The target was the NADP-binding domain of a 6-phosphogluconate dehydrogenase-type protein from Gammaproteobacteria. Its binding site was a mostly helical surface, where small nonpolar patches lay among polar and charged side chains.

Target sequence: MKIGFIGLGRMGNPMVVNLLAAGSKVVIHDLVREEASNLELQGAKWVDTVQEMAQLCDVVITCLPGQQQVESLVLGENGLFSHLAKGAIYIDMSTTSAAAIRHLGEEGAKRGVRVMEAPLEGRIANAREASLIMHAGGDDELVGEMEATLQPLGEVRNEGALGCGNNSLAA

Starting minibinder, 65 residues: SRRKLIFLLREIAFTRFQRILPAMGVPMKVLKRLRRAFYAAMKLYHYLFGGDEDDDDYDDYFGHA

The predicted pose of the binder on its target:
């Protein structure tokens, strides 16, 4: 299983370090090329485009500043959903809203893409120490299927259907 | 900054070492404990030798938990 990870900022970068340390095959992308340098030295593979990532990866994770960046990257022209294969898994770990992630779920379903959310509870130190709480939302089977893959990041907490993860974090 | 570079070099070396452990049958809970110990040691090193005020990136990198 190859994991695509988009968003290598304060939270995303240490999360990728933990995936790599667990022995996962990780493909990375960010708008800021320099954010990838430490990760490449730890075994990550850089790609220049979301198209290339979609071709290489079974699961693609986004960890971006907010809803607007997620929607632009995923649903924009030549966005991630335009290139993901049927049956691919998309997981958003950004903090957005229940409405936003449900919309992505609907758009993903039209393309055979399985959509999950897992917004994060914790700070940079928790990301480094693998002690994040991932407030997962989506199909129970999908959340259960991803639990082992996400274990290097912290605790996966199934909050229910898609949207329940963001709602749980907001409460 | 020089402290951020040293931290990153140590982190890189540690991660490269850790990546071989799953193939040897080391369970995930042990890997997590090792990483927590590594970052605790790096935090202690920063406390003892850092002084800190000239390297705001170093503090951000360790977080304010």

The binder's first helix lay against target V17, L20, A21, A22, L41 and Q42. Its second helix reached target N18, R128 to A130, Q151 and P152, and its third met R128. All structures and changes in binding described here were predicted by computation, and none was measured. Each variant was compared with the parent sequence, the best design at that point, and its edits were kept only if it did better.

With P22A, in the first helix, predicted affinity increased greatly. The proline had rested on target A22, whereas the alanine only grazed target A21 and A22, and some contacts elsewhere on the helix disappeared. The contacts did not explain the gain, though removing proline may have eased strain in the helix. This variant became the parent sequence.

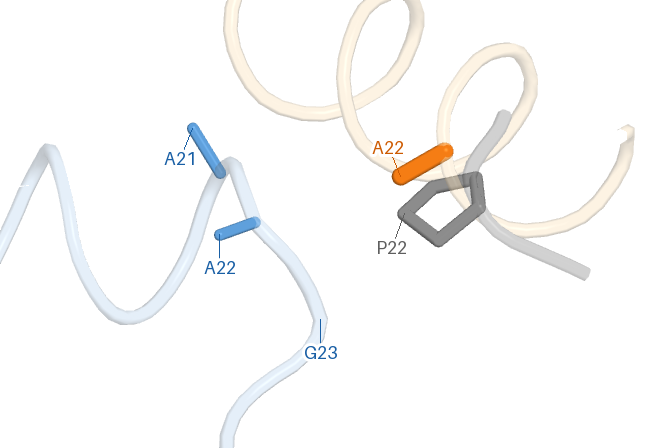
P22A is shown beside target A21, A22 and G23, with the old side chain gray, the new one orange and target residues blue. In every panel, a dashed line is a polar contact in that particular model; only those that persist from model to model count as bonds in the text.

K43R and Y58F, in the second and third helices, together scored above the parent sequence. Neither old residue had held a steady contact, but R43 formed a salt bridge with target E129 and F58 lay against target R128. Binder F62 also regained a backbone hydrogen bond to R128. Arginine suits a carboxylate and an aromatic ring suits an arginine, so either edit could have helped. Both were carried forward.

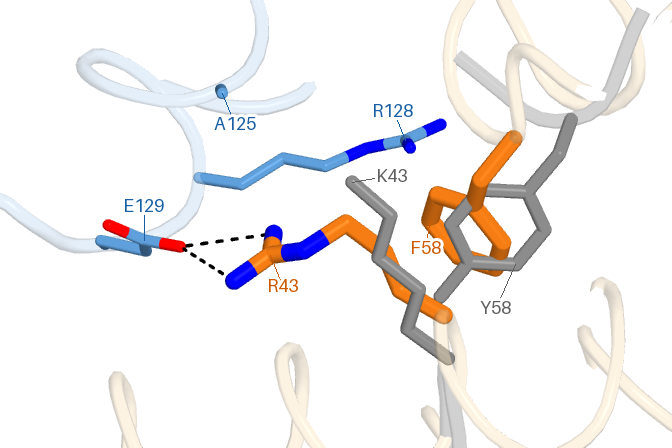
K43R and Y58F are shown with target A125, R128 and E129.

Q18L with D56N made the modelled interaction much weaker. Leucine in the first helix touched target A21 as glutamine had, while loop position 56 had no lasting partner before or after. Contacts were even gained elsewhere, leaving the decline unexplained.

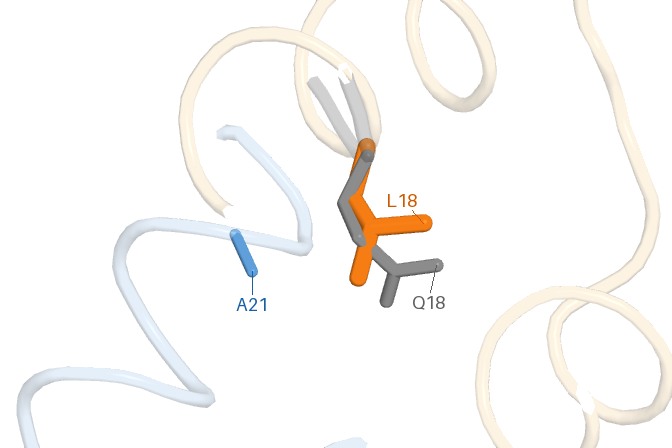
Q18L is shown beside target A21.

Q18L alone scored far below the parent sequence, so it was sufficient for a large loss. Contact with target A21 again persisted and offered no explanation, although a partly exposed position might favor a polar amide over leucine.

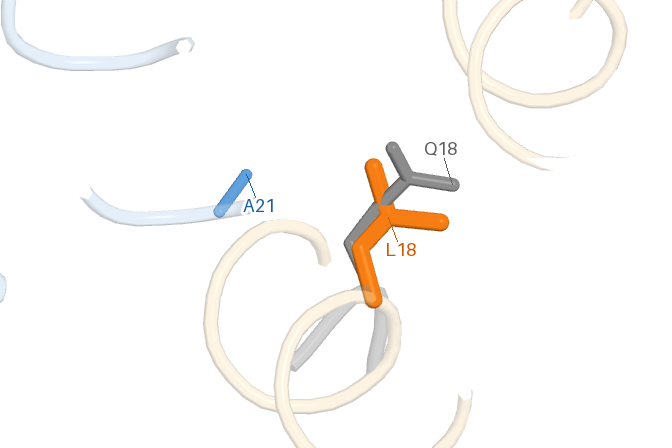
The single edit Q18L is shown with target A21.

The variant carrying M28P and F62Y was far less likely to bind, by the model, and could not be placed reliably. M28 had leaned on target P152, and the backbone of F62 had bonded to target R128. Proline may have distorted the second helix, but its effect could not be separated from that of the added hydroxyl in the third.

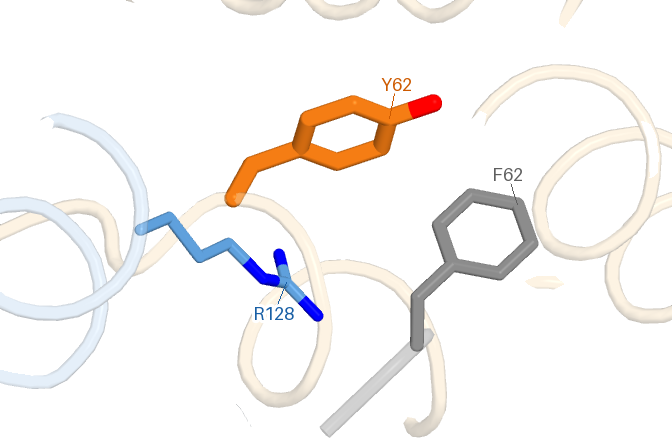
F62Y is overlaid on the parent sequence's pose near target R128.

R35Y, in the second helix, sharply decreased predicted affinity. The arginine had joined two parts of the site, hydrogen bonding to target N18 and the backbone of target R128. With tyrosine, no dependable pose emerged. A rigid ring bearing one hydroxyl probably could not reproduce that bridge.

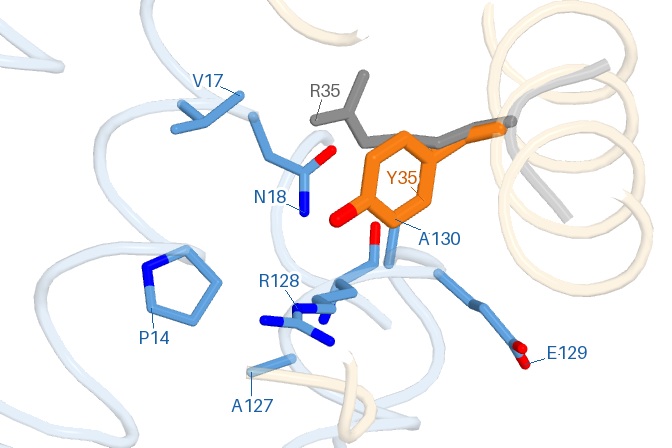
R35Y is overlaid on the parent sequence's pose among target V17, N18, R128 and E129.

When I12S was paired with D59V, the modelled interaction became much weaker. Serine still met target L41 and Q42, though with less nonpolar surface than isoleucine. In the third helix, valine gave up the aspartate's salt bridge to target R128 and its contact with target I124. Either change could have been costly.

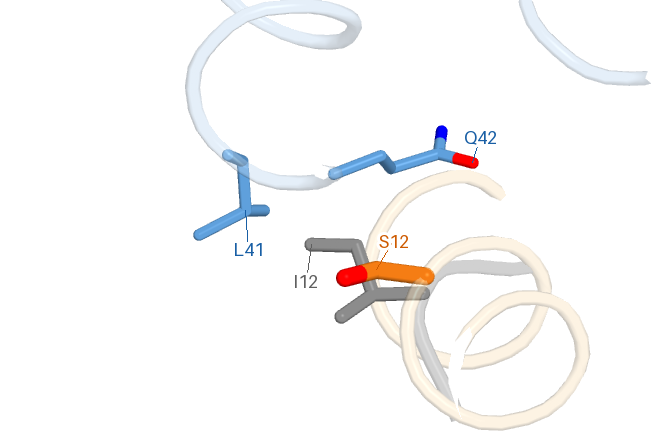
I12S is shown with target L41 and Q42.

A37E scored below the parent sequence. Neither residue at this second-helix position engaged the target steadily, so the contacts gave no reason for it.

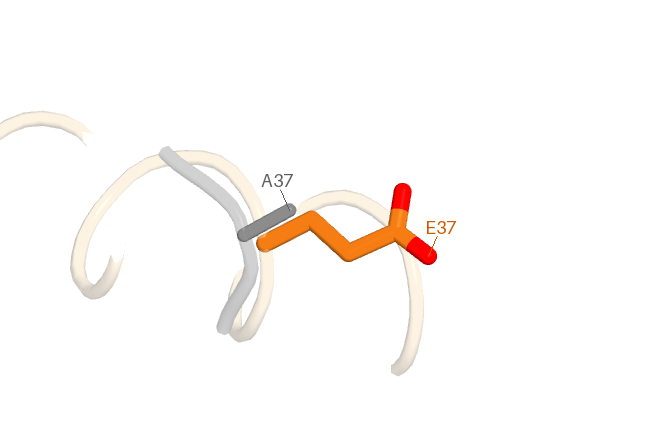
A37E is shown with no target residue near enough to draw.

Predicted affinity decreased with M28E and H64F. Glutamate kept methionine's contact with target P152 and added Q151. In the binder's terminal loop, H64 had hydrogen bonded to target N13 and E35 and, backbone to backbone, to R10, while phenylalanine held none of these. Losing that polar network was a plausible cause, though the new charge at position 28 may have contributed.

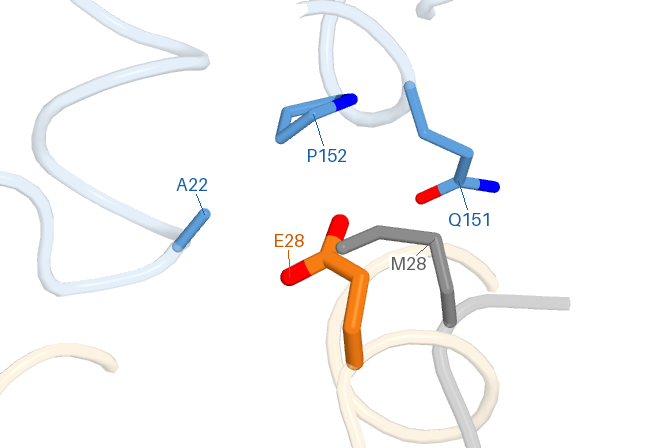
M28E is shown with target A22, Q151 and P152.

K32H, in the second helix, left the binder much less likely to bind, by the model. Lysine had lain across target A130 and P152 and bonded to the backbones of Q151 and G154. Histidine kept all but the G154 bond, which suggested that lysine's reach and charged tip mattered.

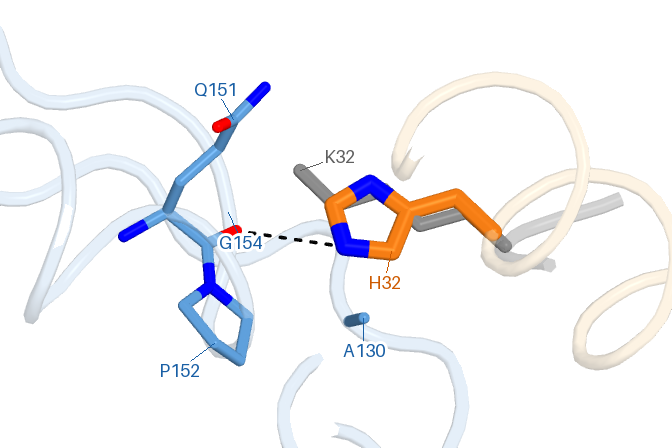
K32H is shown with target A130, Q151, P152 and G154.

K32T scored far below the parent sequence. Threonine merely brushed target E129 and A130, and was presumably too short to reach the backbone groups that lysine had used. New hydrogen bonds from binder R36 to the target backbone did not compensate.

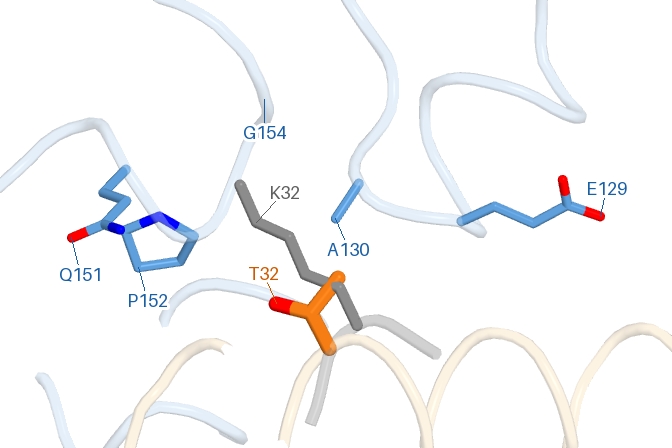
K32T is shown with target E129, A130, Q151, P152 and G154.

Combining Q18L with F62W greatly weakened the modelled interaction. L18 stayed against target A21, while W62 only skimmed target I124 and R128 and lacked the former backbone hydrogen bond. Since Q18L alone had caused a large loss, the tryptophan's share was uncertain.

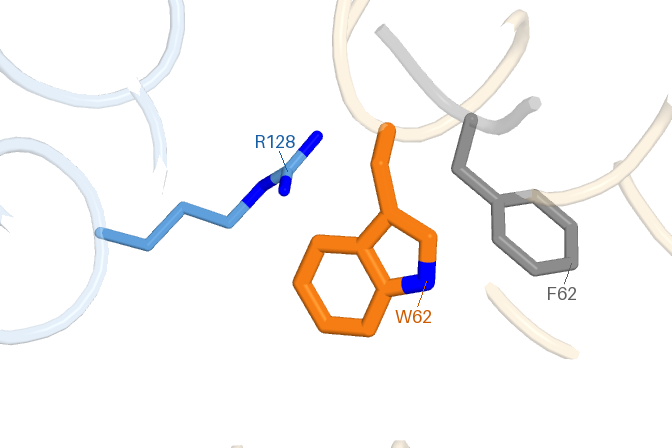
F62W is shown beside target R128.

R35K and F58Q brought a large decrease in predicted affinity. Lysine kept the hydrogen bond to target N18 and touched E129 and A130, but lost the bond to the R128 backbone. Glutamine lost the ring's contact with that same target arginine, and the binder shifted. Both edits may therefore have loosened the hold on R128.

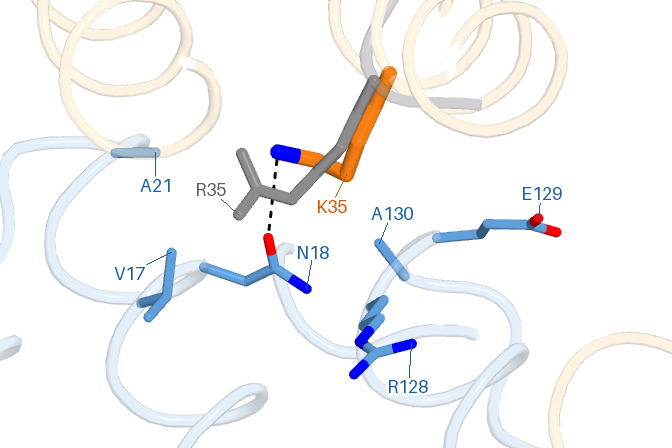
R35K is shown among target N18, R128, E129 and A130.

With I12L and R35E, binding became far less likely, by the model. No trustworthy pose was found in which to follow the old contacts of I12 with target L41 and Q42, or of R35 with target N18 and R128. Glutamate cannot donate arginine's hydrogen bonds and might have been repelled by target E129, although neither edit was tested alone.

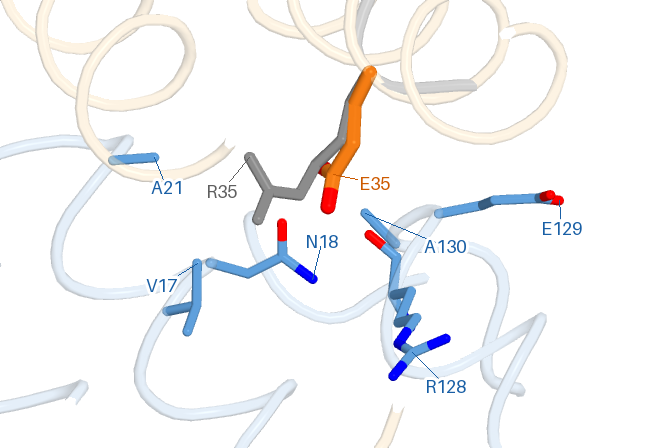
R35E is overlaid on the parent sequence's pose near target N18, R128 and E129.

T15W with K32N scored far below the parent sequence, and the binder's placement became uncertain. T15, in the first helix, had nestled among target L20, A21 and Q42, hydrogen bonding to Q42. Tryptophan may have been too bulky there, and asparagine too short to replace lysine at target Q151 and G154.

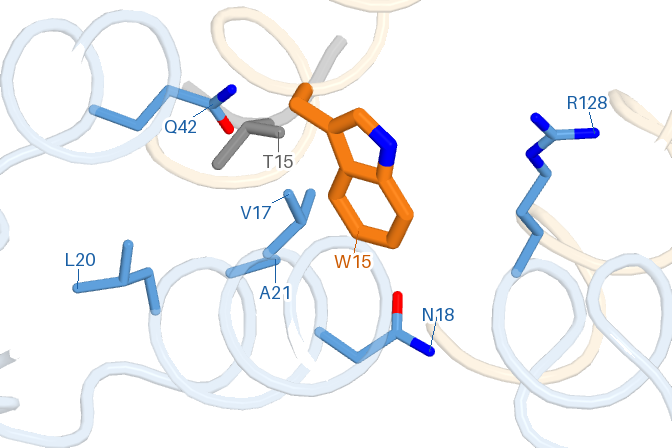
T15W is shown among target V17, L20, A21 and Q42.

K32R preserved the charge, yet predicted affinity decreased steeply. Arginine retained target A130 and the Q151 backbone bond, but lost P152 and G154. As with the other replacements here, the result suggested a need for lysine's particular length and compact tip.

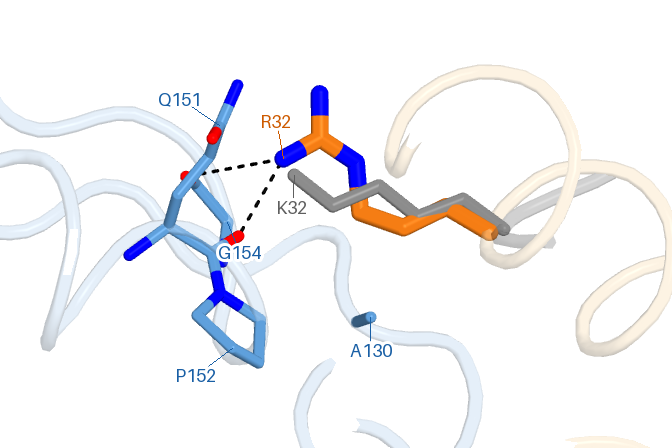
K32R is shown with target A130, Q151, P152 and G154.

The modelled interaction grew much weaker with F7G and I12L. Position 7 had no steady target contact in either form, and leucine still met target L41 and Q42. However, binder L8 lost target N38, and binder E11 lost target V17 and Q42. Glycine may have destabilized the first helix, or leucine's different branching may have changed its seating.

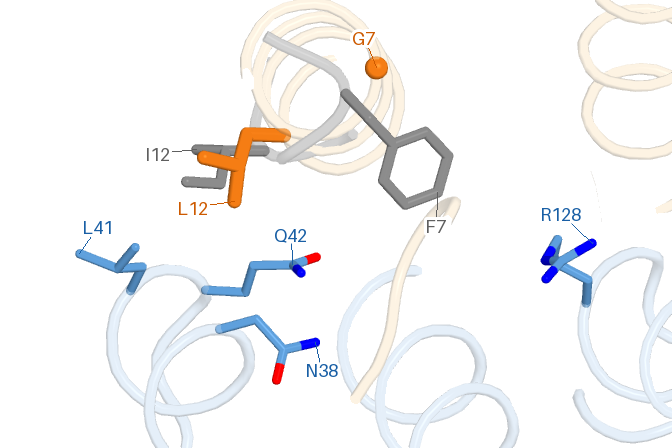
I12L and F7G are shown with target N38, L41, Q42 and R128.

E11K, a charge reversal in the first helix, scored far below the parent sequence. Lysine still touched target V17, but exchanged the hydrogen bond to target Q42 for bonds to N18 and the R128 backbone, in a different pose. Those had been the partners of binder R35, so the lysine may have competed with it.

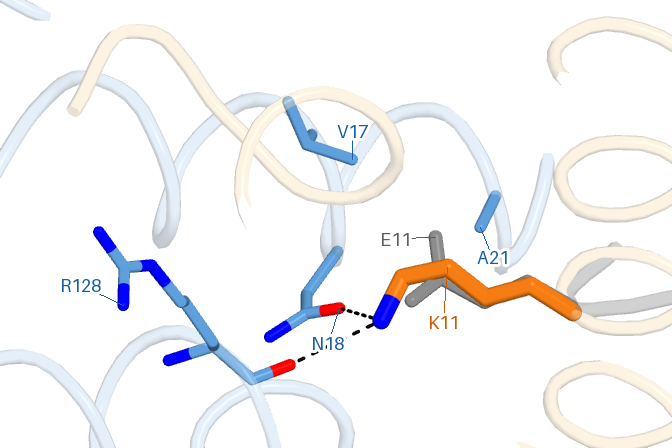
E11K is shown near target V17, N18, A21 and R128, with the old binder overlaid on the new pose.

The best design overall carried P22A, K43R and Y58F. It scored far above the starting design, and its interface was predicted with confidence.

Final sequence: SRRKLIFLLREIAFTRFQRILAAMGVPMKVLKRLRRAFYAAMRLYHYLFGGDEDDDDFDDYFGHA

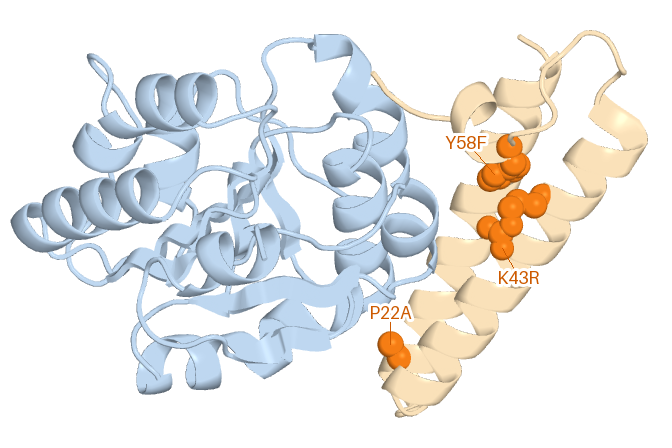
The whole final complex is shown with the target pale blue, the binder pale orange and the side chains that differed from the start as orange spheres.

The predictions favored a first helix with alanine rather than proline at position 22, glutamine rather than leucine at 18, and glutamate rather than lysine at 11, facing target Q42. Nonpolar I12 and small, polar T15 completed that face of the binder, though they were only edited in pairs. On the second helix, the clearest preferences were lysine at 32, reaching the backbones of target Q151 and G154, and arginine at 35, bridging target N18 and R128.

Paired edits gave more tentative support to arginine at binder position 43 opposite target E129, phenylalanine at 58 and aspartate at 59 around target R128, and a hydrogen-bonding histidine at 64 near target N13 and E35. The predictions argued against replacing binder K32 or R35, even with another basic residue, and variants that put proline or glycine into a helix, or bulk at position 15, also fared poorly.